Scientist: The target is a putative acetyltransferase from Bdellovibrio. Its sequence is MKVENRLNDKFVLAIPGAGEGVLSYRRGRNNALDLYSTVVPEAARGQNLGDKLVRAALDFAKQEGVKVIPTCPYVAHWFSKHPEESGMLL

The starting binder is an antibody Fv: VH: EVQLVQSGAEVKKPGESLKISCKGSGYTSTDDLIGWVRQMPGKGLEWMGMIIPVLSYTRYSPSFQGQVTISADKSITTAYLQWSSLKASDTAMYYCARRDLSGEFIEEFPWGQGTLVTVSS VL: DIVMTQTPLSSPVTLGQPASISCRSSQSLLNDYGDDSLSWLQQRPGQPPRLLIYKASTRASGVPDRFSGSGAGTDFTLKISRVEAEDVGVYYCMQLLYLPMTFGGGTKVEIK

Predicted starting complex, target first:
Amino acid sequence: MKVENRLNDKFVLAIPGAGEGVLSYRRGRNNALDLYSTVVPEAARGQNLGDKLVRAALDFAKQEGVKVIPTCPYVAHWFSKHPEESGMLL
Amino acid sequence: EVQLVQSGAEVKKPGESLKISCKGSGYTSTDDLIGWVRQMPGKGLEWMGMIIPVLSYTRYSPSFQGQVTISADKSITTAYLQWSSLKASDTAMYYCARRDLSGEFIEEFPWGQGTLVTVSS
Amino acid sequence: DIVMTQTPLSSPVTLGQPASISCRSSQSLLNDYGDDSLSWLQQRPGQPPRLLIYKASTRASGVPDRFSGSGAGTDFTLKISRVEAEDVGVYYCMQLLYLPMTFGGGTKVEIK
Repeated sequence: MKVENRLNDKFVLAIPGAGEGVLSYRRGRNNALDLYSTVVPEAARGQNLGDKLVRAALDFAKQEGVKVIPTCPYVAHWFSKHPEESGMLL
Repeated sequence: EVQLVQSGAEVKKPGESLKISCKGSGYTSTDDLIGWVRQMPGKGLEWMGMIIPVLSYTRYSPSFQGQVTISADKSITTAYLQWSSLKASDTAMYYCARRDLSGEFIEEFPWGQGTLVTVSS
Repeated sequence: DIVMTQTPLSSPVTLGQPASISCRSSQSLLNDYGDDSLSWLQQRPGQPPRLLIYKASTRASGVPDRFSGSGAGTDFTLKISRVEAEDVGVYYCMQLLYLPMTFGGGTKVEIK
């Protein structure tokens, strides 16, 4: 499964038979990625889809040399479990 | 079961520093967010900022950015709100509140008892 | 940040009469599970705030049934069917869907 970045809108992960995982973003202060909404289909929860979406967002931020803002509580929780990535937070 | 106990009331003069505390119990400090809220005399609740202690990640309301410092010591489950130089306009009640980031929320939104800070000549 | 707009600012009420408080958010508060992430707080004089209603319409433990919440999306209402002396205080709406959490400006309920 591959995460698609719809530029300046959302990261999307299509799950066969289960719909789409979505991490919505907008540009914030210092051109950071403001990660403000995470939607994972109930049928696909527990399949680590949120992790894939957040990691794709981090990879994109690294490529652009920008930070991220964890406006979505899911993203904030993800960082609490992956403190090694906290340097990416604005 | 979850409790937030704040440090006691303070009477200060303008220009003095101050650090107040919010000590939590009844939970482990792994997925918590501690927010600080100001209530000026006779006024409503104002969000000042927050910390996620495990990350040392802080976020401030624009009105409070640069005016206060929020910090935490996760080893003793305590968050702090700190001024380097108090002003008379800092006279207010200050509350801490906890959000559990791992849960959907909701029933678990405890507030501290408040810390009254009085700044006067 | 999500702006929460509350009306009225003050609600003087005759004892035993109803009170109604409105809250509007700048964005939908509907979460992924179909719940509105809107809470109501009660602050009695000299006390810290306490949770009154969560998920827009669910009463917290120990809250009397004269308190009810309604609404969805961006428009929410707290009602007190028959105001009692102990209901005097300030009521706030609060959103918990986005960080940072934000509050309405408050509505003072008082007996006239």

Which site are we looking at?

Colleague: A surface of helices, strands and loops that includes target residues 36 to 45 and 69 to 90. Every structure and binding change here is a computer prediction, and none is measured. Numbering is sequential along each chain, and binder residues are marked VH or VL. Each round tests a swap on the template, the best design so far.

Scientist: The first round is VL L99H, in CDR-L3. The starting template has no reliable pose, so the leucine's contacts are unknown. Does the swap reduce affinity?

Colleague: Yes, predicted affinity seems to decrease, so the template stays. The variant can't be placed reliably either, leaving no contacts to explain it.

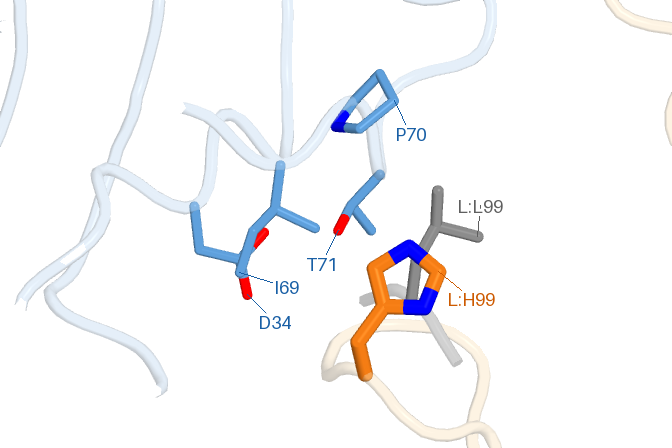
VL L99H near target D34, I69, P70 and T71, with the old binder laid onto the new pose, the old side chain gray, the new one orange and target residues blue. Here and below, any dashes link polar atoms that lie close in one sampled model; the text counts only contacts that most of the models share.

Scientist: VH L101Y replaces a CDR-H3 leucine whose partners are also unknown. Harmful or helpful?

Colleague: Harmful, apparently, in the prediction, so leucine stays. Tyrosine adds bulk and a hydroxyl, but the pose is too uncertain to say which matters.

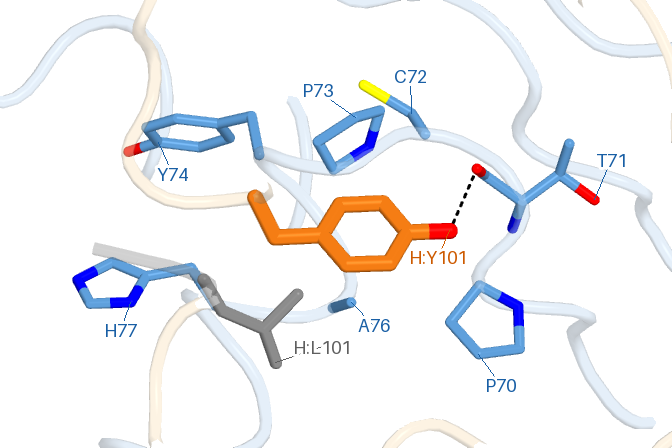
VH L101Y with target P70, T71, C72, P73, Y74, A76 and H77.

Scientist: VL Y33, in CDR-L1, has no assignable contacts yet. What verdict would you give Y33E?

Colleague: Unfavourable; predicted binding goes down, and tyrosine is kept. Trading a ring for a charge may cost packing surface, though no dependable pose supports that.

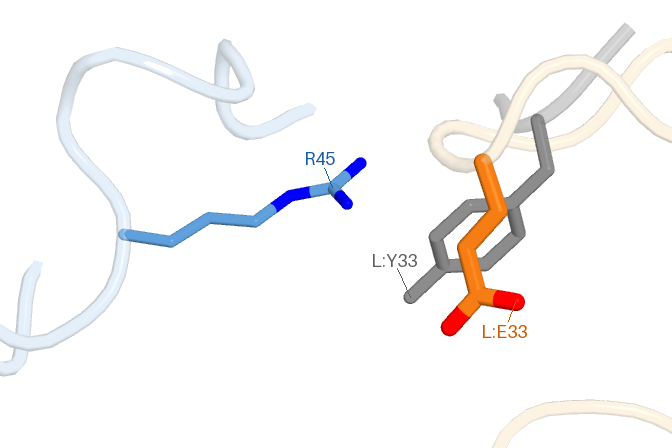
VL Y33E with target R45.

Scientist: Back to VL L99, still unplaced. Is complex formation favoured or disfavoured by L99G?

Colleague: Disfavoured, as modelled, so the swap is dropped. The pose remains unsettled. Both histidine and glycine fall short, which may indicate a preference for an aliphatic side chain.

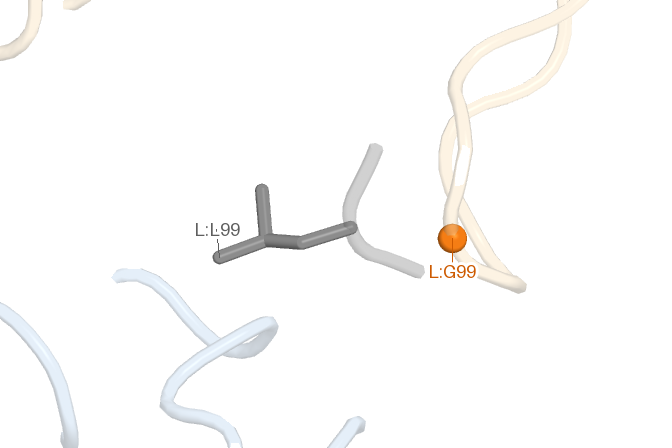
VL L99G, with the old binder laid onto the new pose and no target residue close enough to draw.

Scientist: How's binding affected by VH S102N, at a CDR-H3 serine with unknown contacts?

Colleague: Negatively, by prediction, and serine stays. Asparagine is a larger polar residue, but without a trustworthy pose the cause is unclear.

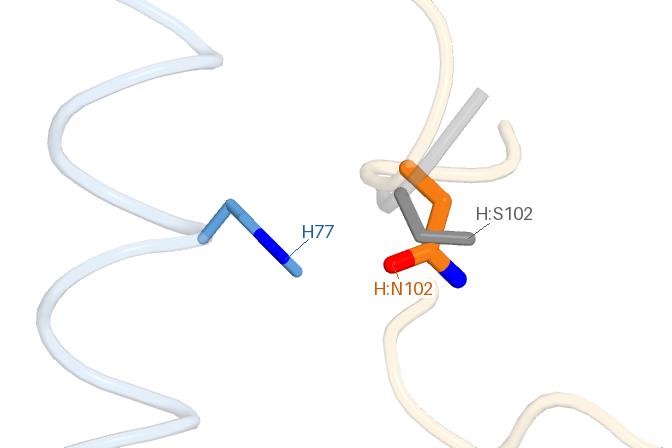
VH S102N with target H77.

Scientist: VH Y57 is in CDR-H2, its partners likewise undetermined. Does Y57L reduce affinity?

Colleague: Yes, computed affinity seems to fall, so the starting design remains the template. Leucine may be a poor substitute for the ring or its hydroxyl, though the placement is still uncertain.

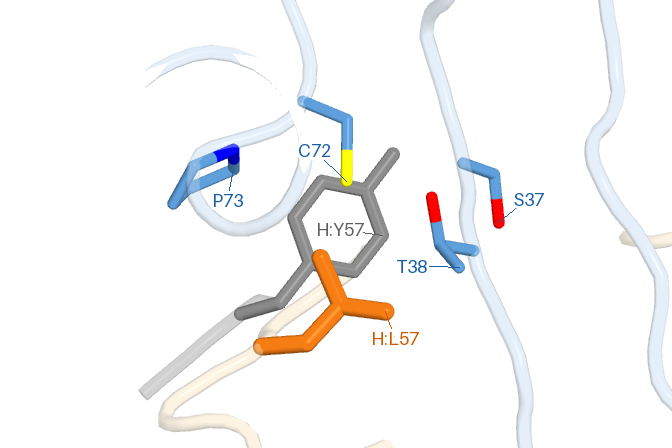
VH Y57L near target S37, T38, C72 and P73, with the old binder laid onto the new pose.

Scientist: VL D32E lengthens an acidic CDR-L1 residue, again with no known contacts. Is it harmful or helpful?

Colleague: Helpful, apparently, and by a large predicted margin. This becomes the template. The binder now has a credible pose, with VL E32 resting against target V39. The charge is unchanged, so the extra methylene probably supplies useful reach and nonpolar surface, although that contact alone may not explain so large a gain.

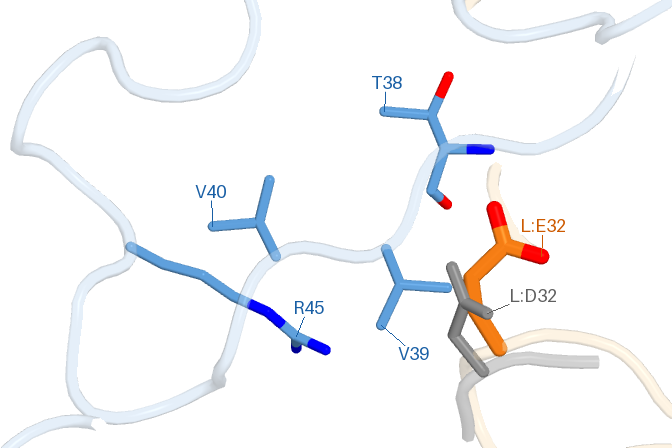
VL D32E with target T38, V39, V40 and R45.

Scientist: In this template, VL M101 in CDR-L3 makes no consistent contact with the target. What's your verdict on M101F?

Colleague: Very unfavourable; predicted binding drops sharply, and methionine stays. The pose becomes uncertain again. A rigid ring might disturb the packing that supports the loop.

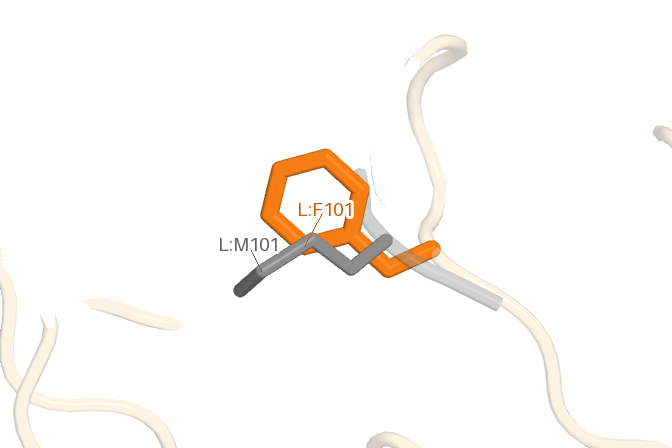
VL M101F, with the variant laid onto the earlier design's pose and no target residue close enough to draw.

Scientist: VH V54, in CDR-H2, sits against target S80. Is complex formation favoured or disfavoured by V54T?

Colleague: Strongly disfavoured in the prediction, so valine is retained. Threonine only grazes target S80, and VH S102 loses its packing against target H77. Valine and threonine are similar in shape, which suggests that replacing a methyl with a hydroxyl loosens the fit along this helix.

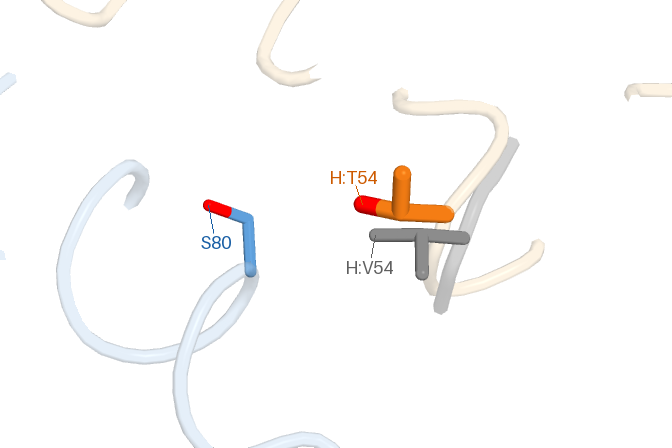
VH V54T with target S80.

Scientist: VH R59, also in CDR-H2, just brushes target I69, P70 and T71. How's binding affected by R59N?

Colleague: Very negatively, as computed, and arginine stays. The variant has no dependable pose. Arginine's length or charge may help position the binder, but its light contacts don't account for the size of the loss.

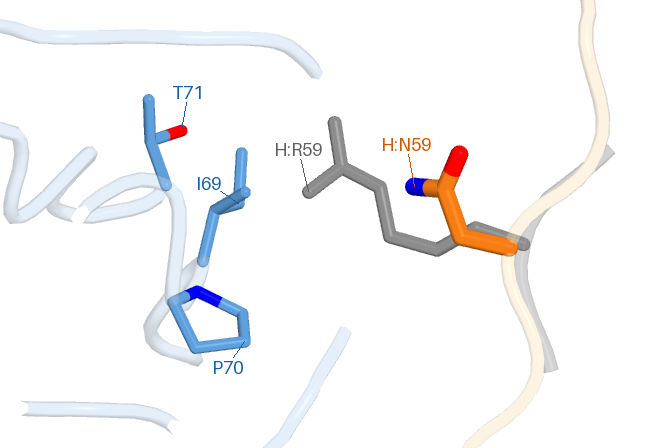
VH R59N near target I69, P70 and T71, with the variant laid onto the earlier design's pose.

Scientist: VH D31, in CDR-H1, hydrogen-bonds to target H77 and S80, lies against that histidine and forms a salt bridge with target K81. Does D31V reduce affinity?

Colleague: Yes, predicted affinity seems to decrease greatly, so aspartate is kept. The binder can no longer be placed with confidence. Valine's side chain can neither accept hydrogen bonds nor pair with lysine, so the swap probably removes a polar anchor.

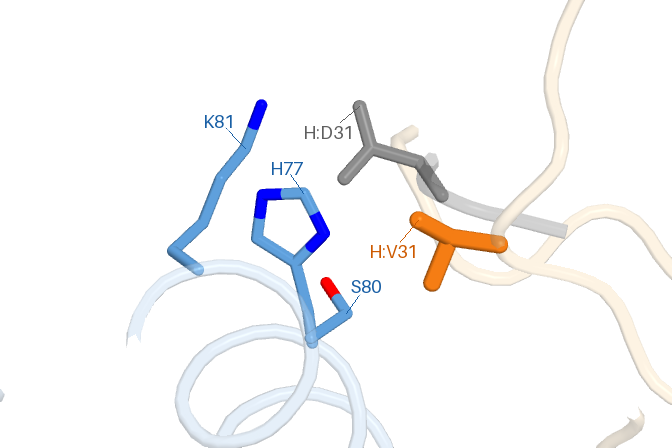
VH D31V with target H77, S80 and K81.

Scientist: VL Y98, in CDR-L3, leans on target Y36 and T71. Is Y98Q harmful or helpful?

Colleague: Helpful, apparently; modelled binding improves, and Y98Q joins VL D32E in the template. Glutamine keeps the contact with target T71 and gives up the one with Y36. A slimmer, flexible polar side chain may fit more comfortably beside the threonine, though the contacts alone don't explain the gain.

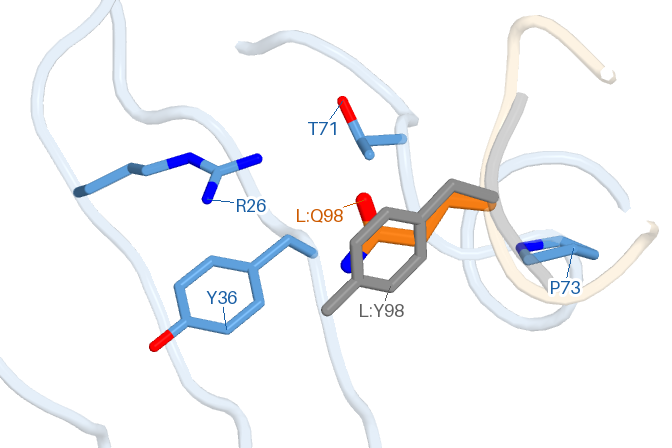
VL Y98Q with target R26, Y36, T71 and P73.

Scientist: VH I52, in CDR-H2, makes only glancing contact with target A76. What verdict would you give I52T?

Colleague: Strongly unfavourable; expected binding goes far down, and isoleucine stays. Threonine skims target S80 instead, while VH D31 loses its salt bridge to target K81 and VH S102 its packing on target H77. The larger hydrophobic residue may be bracing the neighbouring loops.

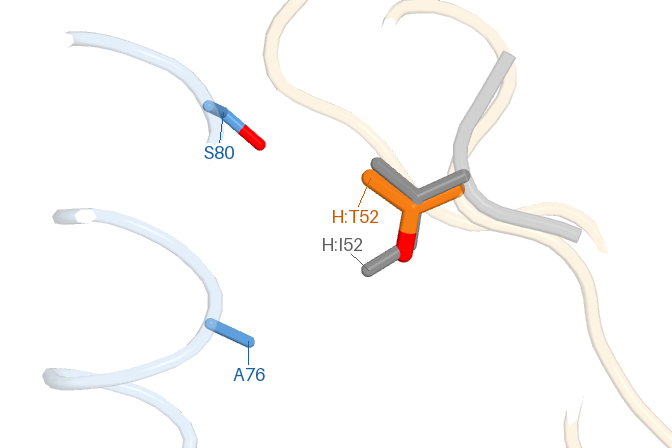
VH I52T with target A76 and S80.

Scientist: VH L55, in the same loop, nestles against target F79, S80 and P83. Is complex formation favoured or disfavoured by L55I?

Colleague: Neither; predicted formation is about the same, so the template keeps leucine. Isoleucine still meets target F79 and P83, and exchanges S80 for S86. Either isomer seems able to cover this hydrophobic patch.

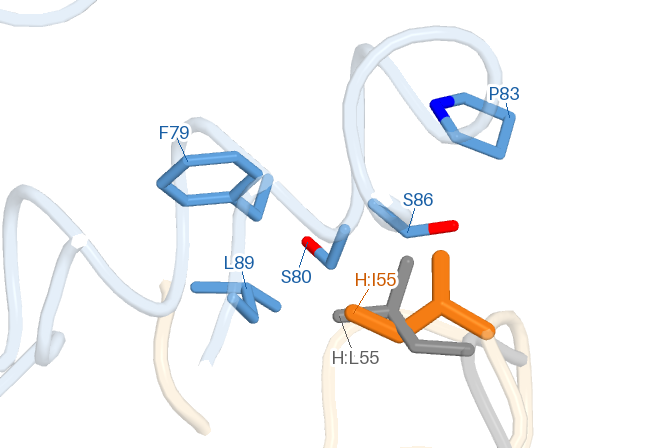
VH L55I with target F79, S80, P83, S86 and L89.

Scientist: VH I106, in CDR-H3, has no persistent target contact. How's binding affected by I106L?

Colleague: It isn't, really, in the prediction, and the template is unchanged. Leucine makes no lasting contact either, so this conservative swap probably alters little that the target meets.

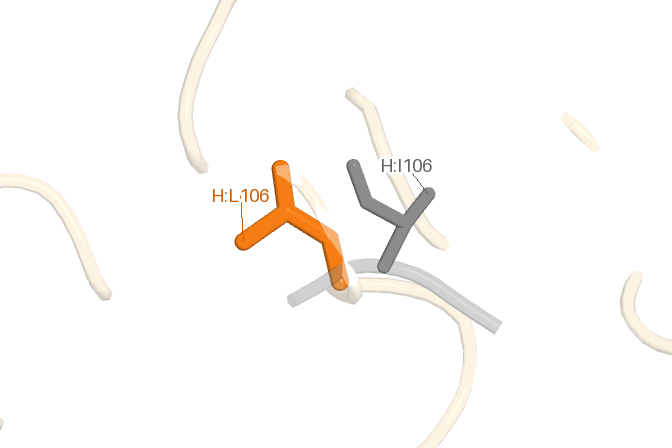
VH I106L, with no target residue close enough to draw.

Scientist: VH L33, in CDR-H1, also lacks a steady partner on the target. Does L33F reduce affinity?

Colleague: Yes, modelled affinity seems to decrease, so leucine stays. Phenylalanine finds no stable contact, and VH S102 stops packing against target H77. The ring may be nudging CDR-H3 out of position.

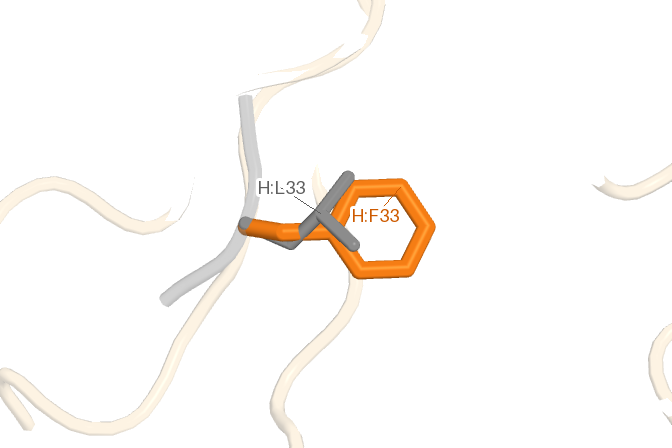
VH L33F, with no target residue close enough to draw.

Scientist: VL L99 now lies against target T71 and P73, and its backbone hydrogen-bonds to the backbone of T71. Is L99I harmful or helpful?

Colleague: Neither, apparently; predicted binding is about level, and leucine remains. Isoleucine preserves those contacts, and VH D31 picks up packing against target K81. Together with histidine and glycine faring worse on the starting design, this suggests that a branched hydrophobic side chain suits the spot beside the proline.

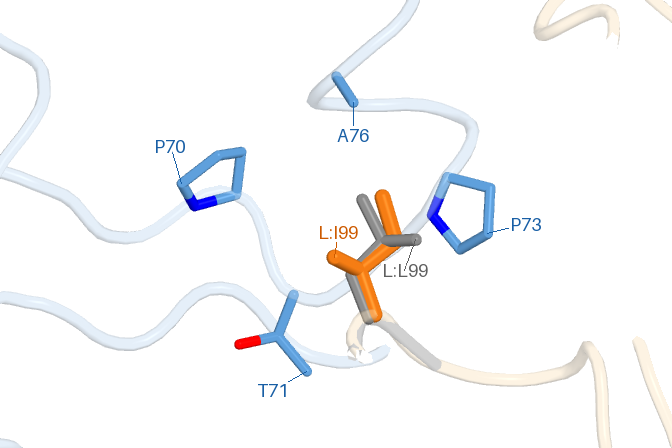
VL L99I with target P70, T71, P73 and A76.

Scientist: VL M101 still has no regular target contact, but the template now carries VL Q98. What's your verdict on M101F here?

Colleague: Unfavourable; computed binding goes down, and the swap is discarded. Phenylalanine reaches target P73 and VL E32 gains contact with target T38, but VH D31 loses its hydrogen bond to target H77. The ring loses on both templates, perhaps because it shifts how the binder sits at a cost that added packing can't repay.

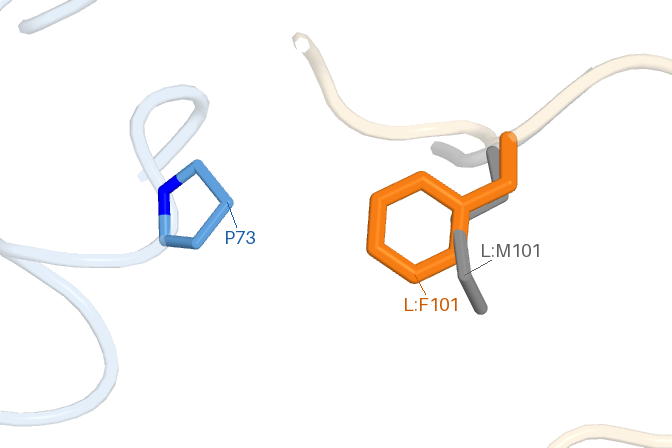
VL M101F with target P73.

Scientist: Which design comes out best overall?

Colleague: The one carrying VL D32E and VL Y98Q. It has a confidently modelled interface and is predicted to bind far better than the start. Its sequence is VH: EVQLVQSGAEVKKPGESLKISCKGSGYTSTDDLIGWVRQMPGKGLEWMGMIIPVLSYTRYSPSFQGQVTISADKSITTAYLQWSSLKASDTAMYYCARRDLSGEFIEEFPWGQGTLVTVSS VL: DIVMTQTPLSSPVTLGQPASISCRSSQSLLNEYGDDSLSWLQQRPGQPPRLLIYKASTRASGVPDRFSGSGAGTDFTLKISRVEAEDVGVYYCMQLLQLPMTFGGGTKVEIK

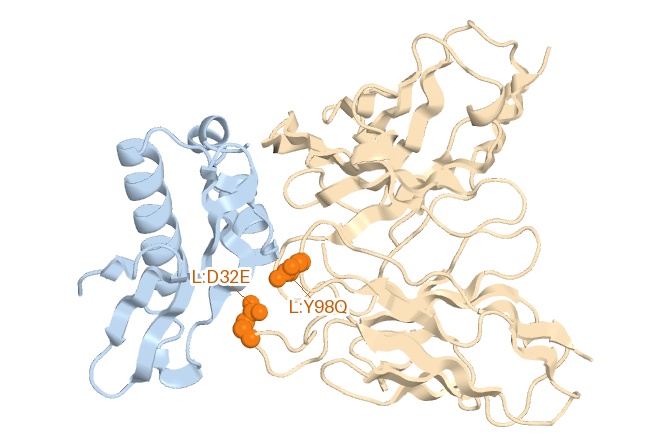
The whole final complex, with the target pale blue, the binder pale orange and the side chains changed by VL D32E and Y98Q as orange spheres.

Scientist: So what does this target want from a binder?

Colleague: The predictions favour a polar anchor flanked by hydrophobic packing. Aspartate at VH 31 engages target H77, S80 and K81. Nearby, valine suits VH 54 against target S80, and leucine or isoleucine suits VH 55 against target F79 and P83. VH Y57 lies against target P70, L89 and L90 and hydrogen-bonds to the L90 backbone, which a leucine side chain couldn't do. In CDR-H3, VH R99 meets target P73, VH L101 covers target A76 and H77, and the small VH S102 also touches that histidine.

On VL, they favour glutamate at 32 against target V39, tyrosine at 33 against target R45, and glutamine at 98 beside target T71. Leucine or isoleucine at VL 99 covers target T71 and P73 while its backbone bonds to T71.

They disfavour replacing the VH 31 acid with valine, putting threonine at VH 52 or 54, shortening VH R59 to asparagine, and adding aromatic bulk at VH 33, VH 101 or VL 101. Several of those positions scarcely meet the target, so preserve the residues that may support the loops as carefully as those that make the contacts.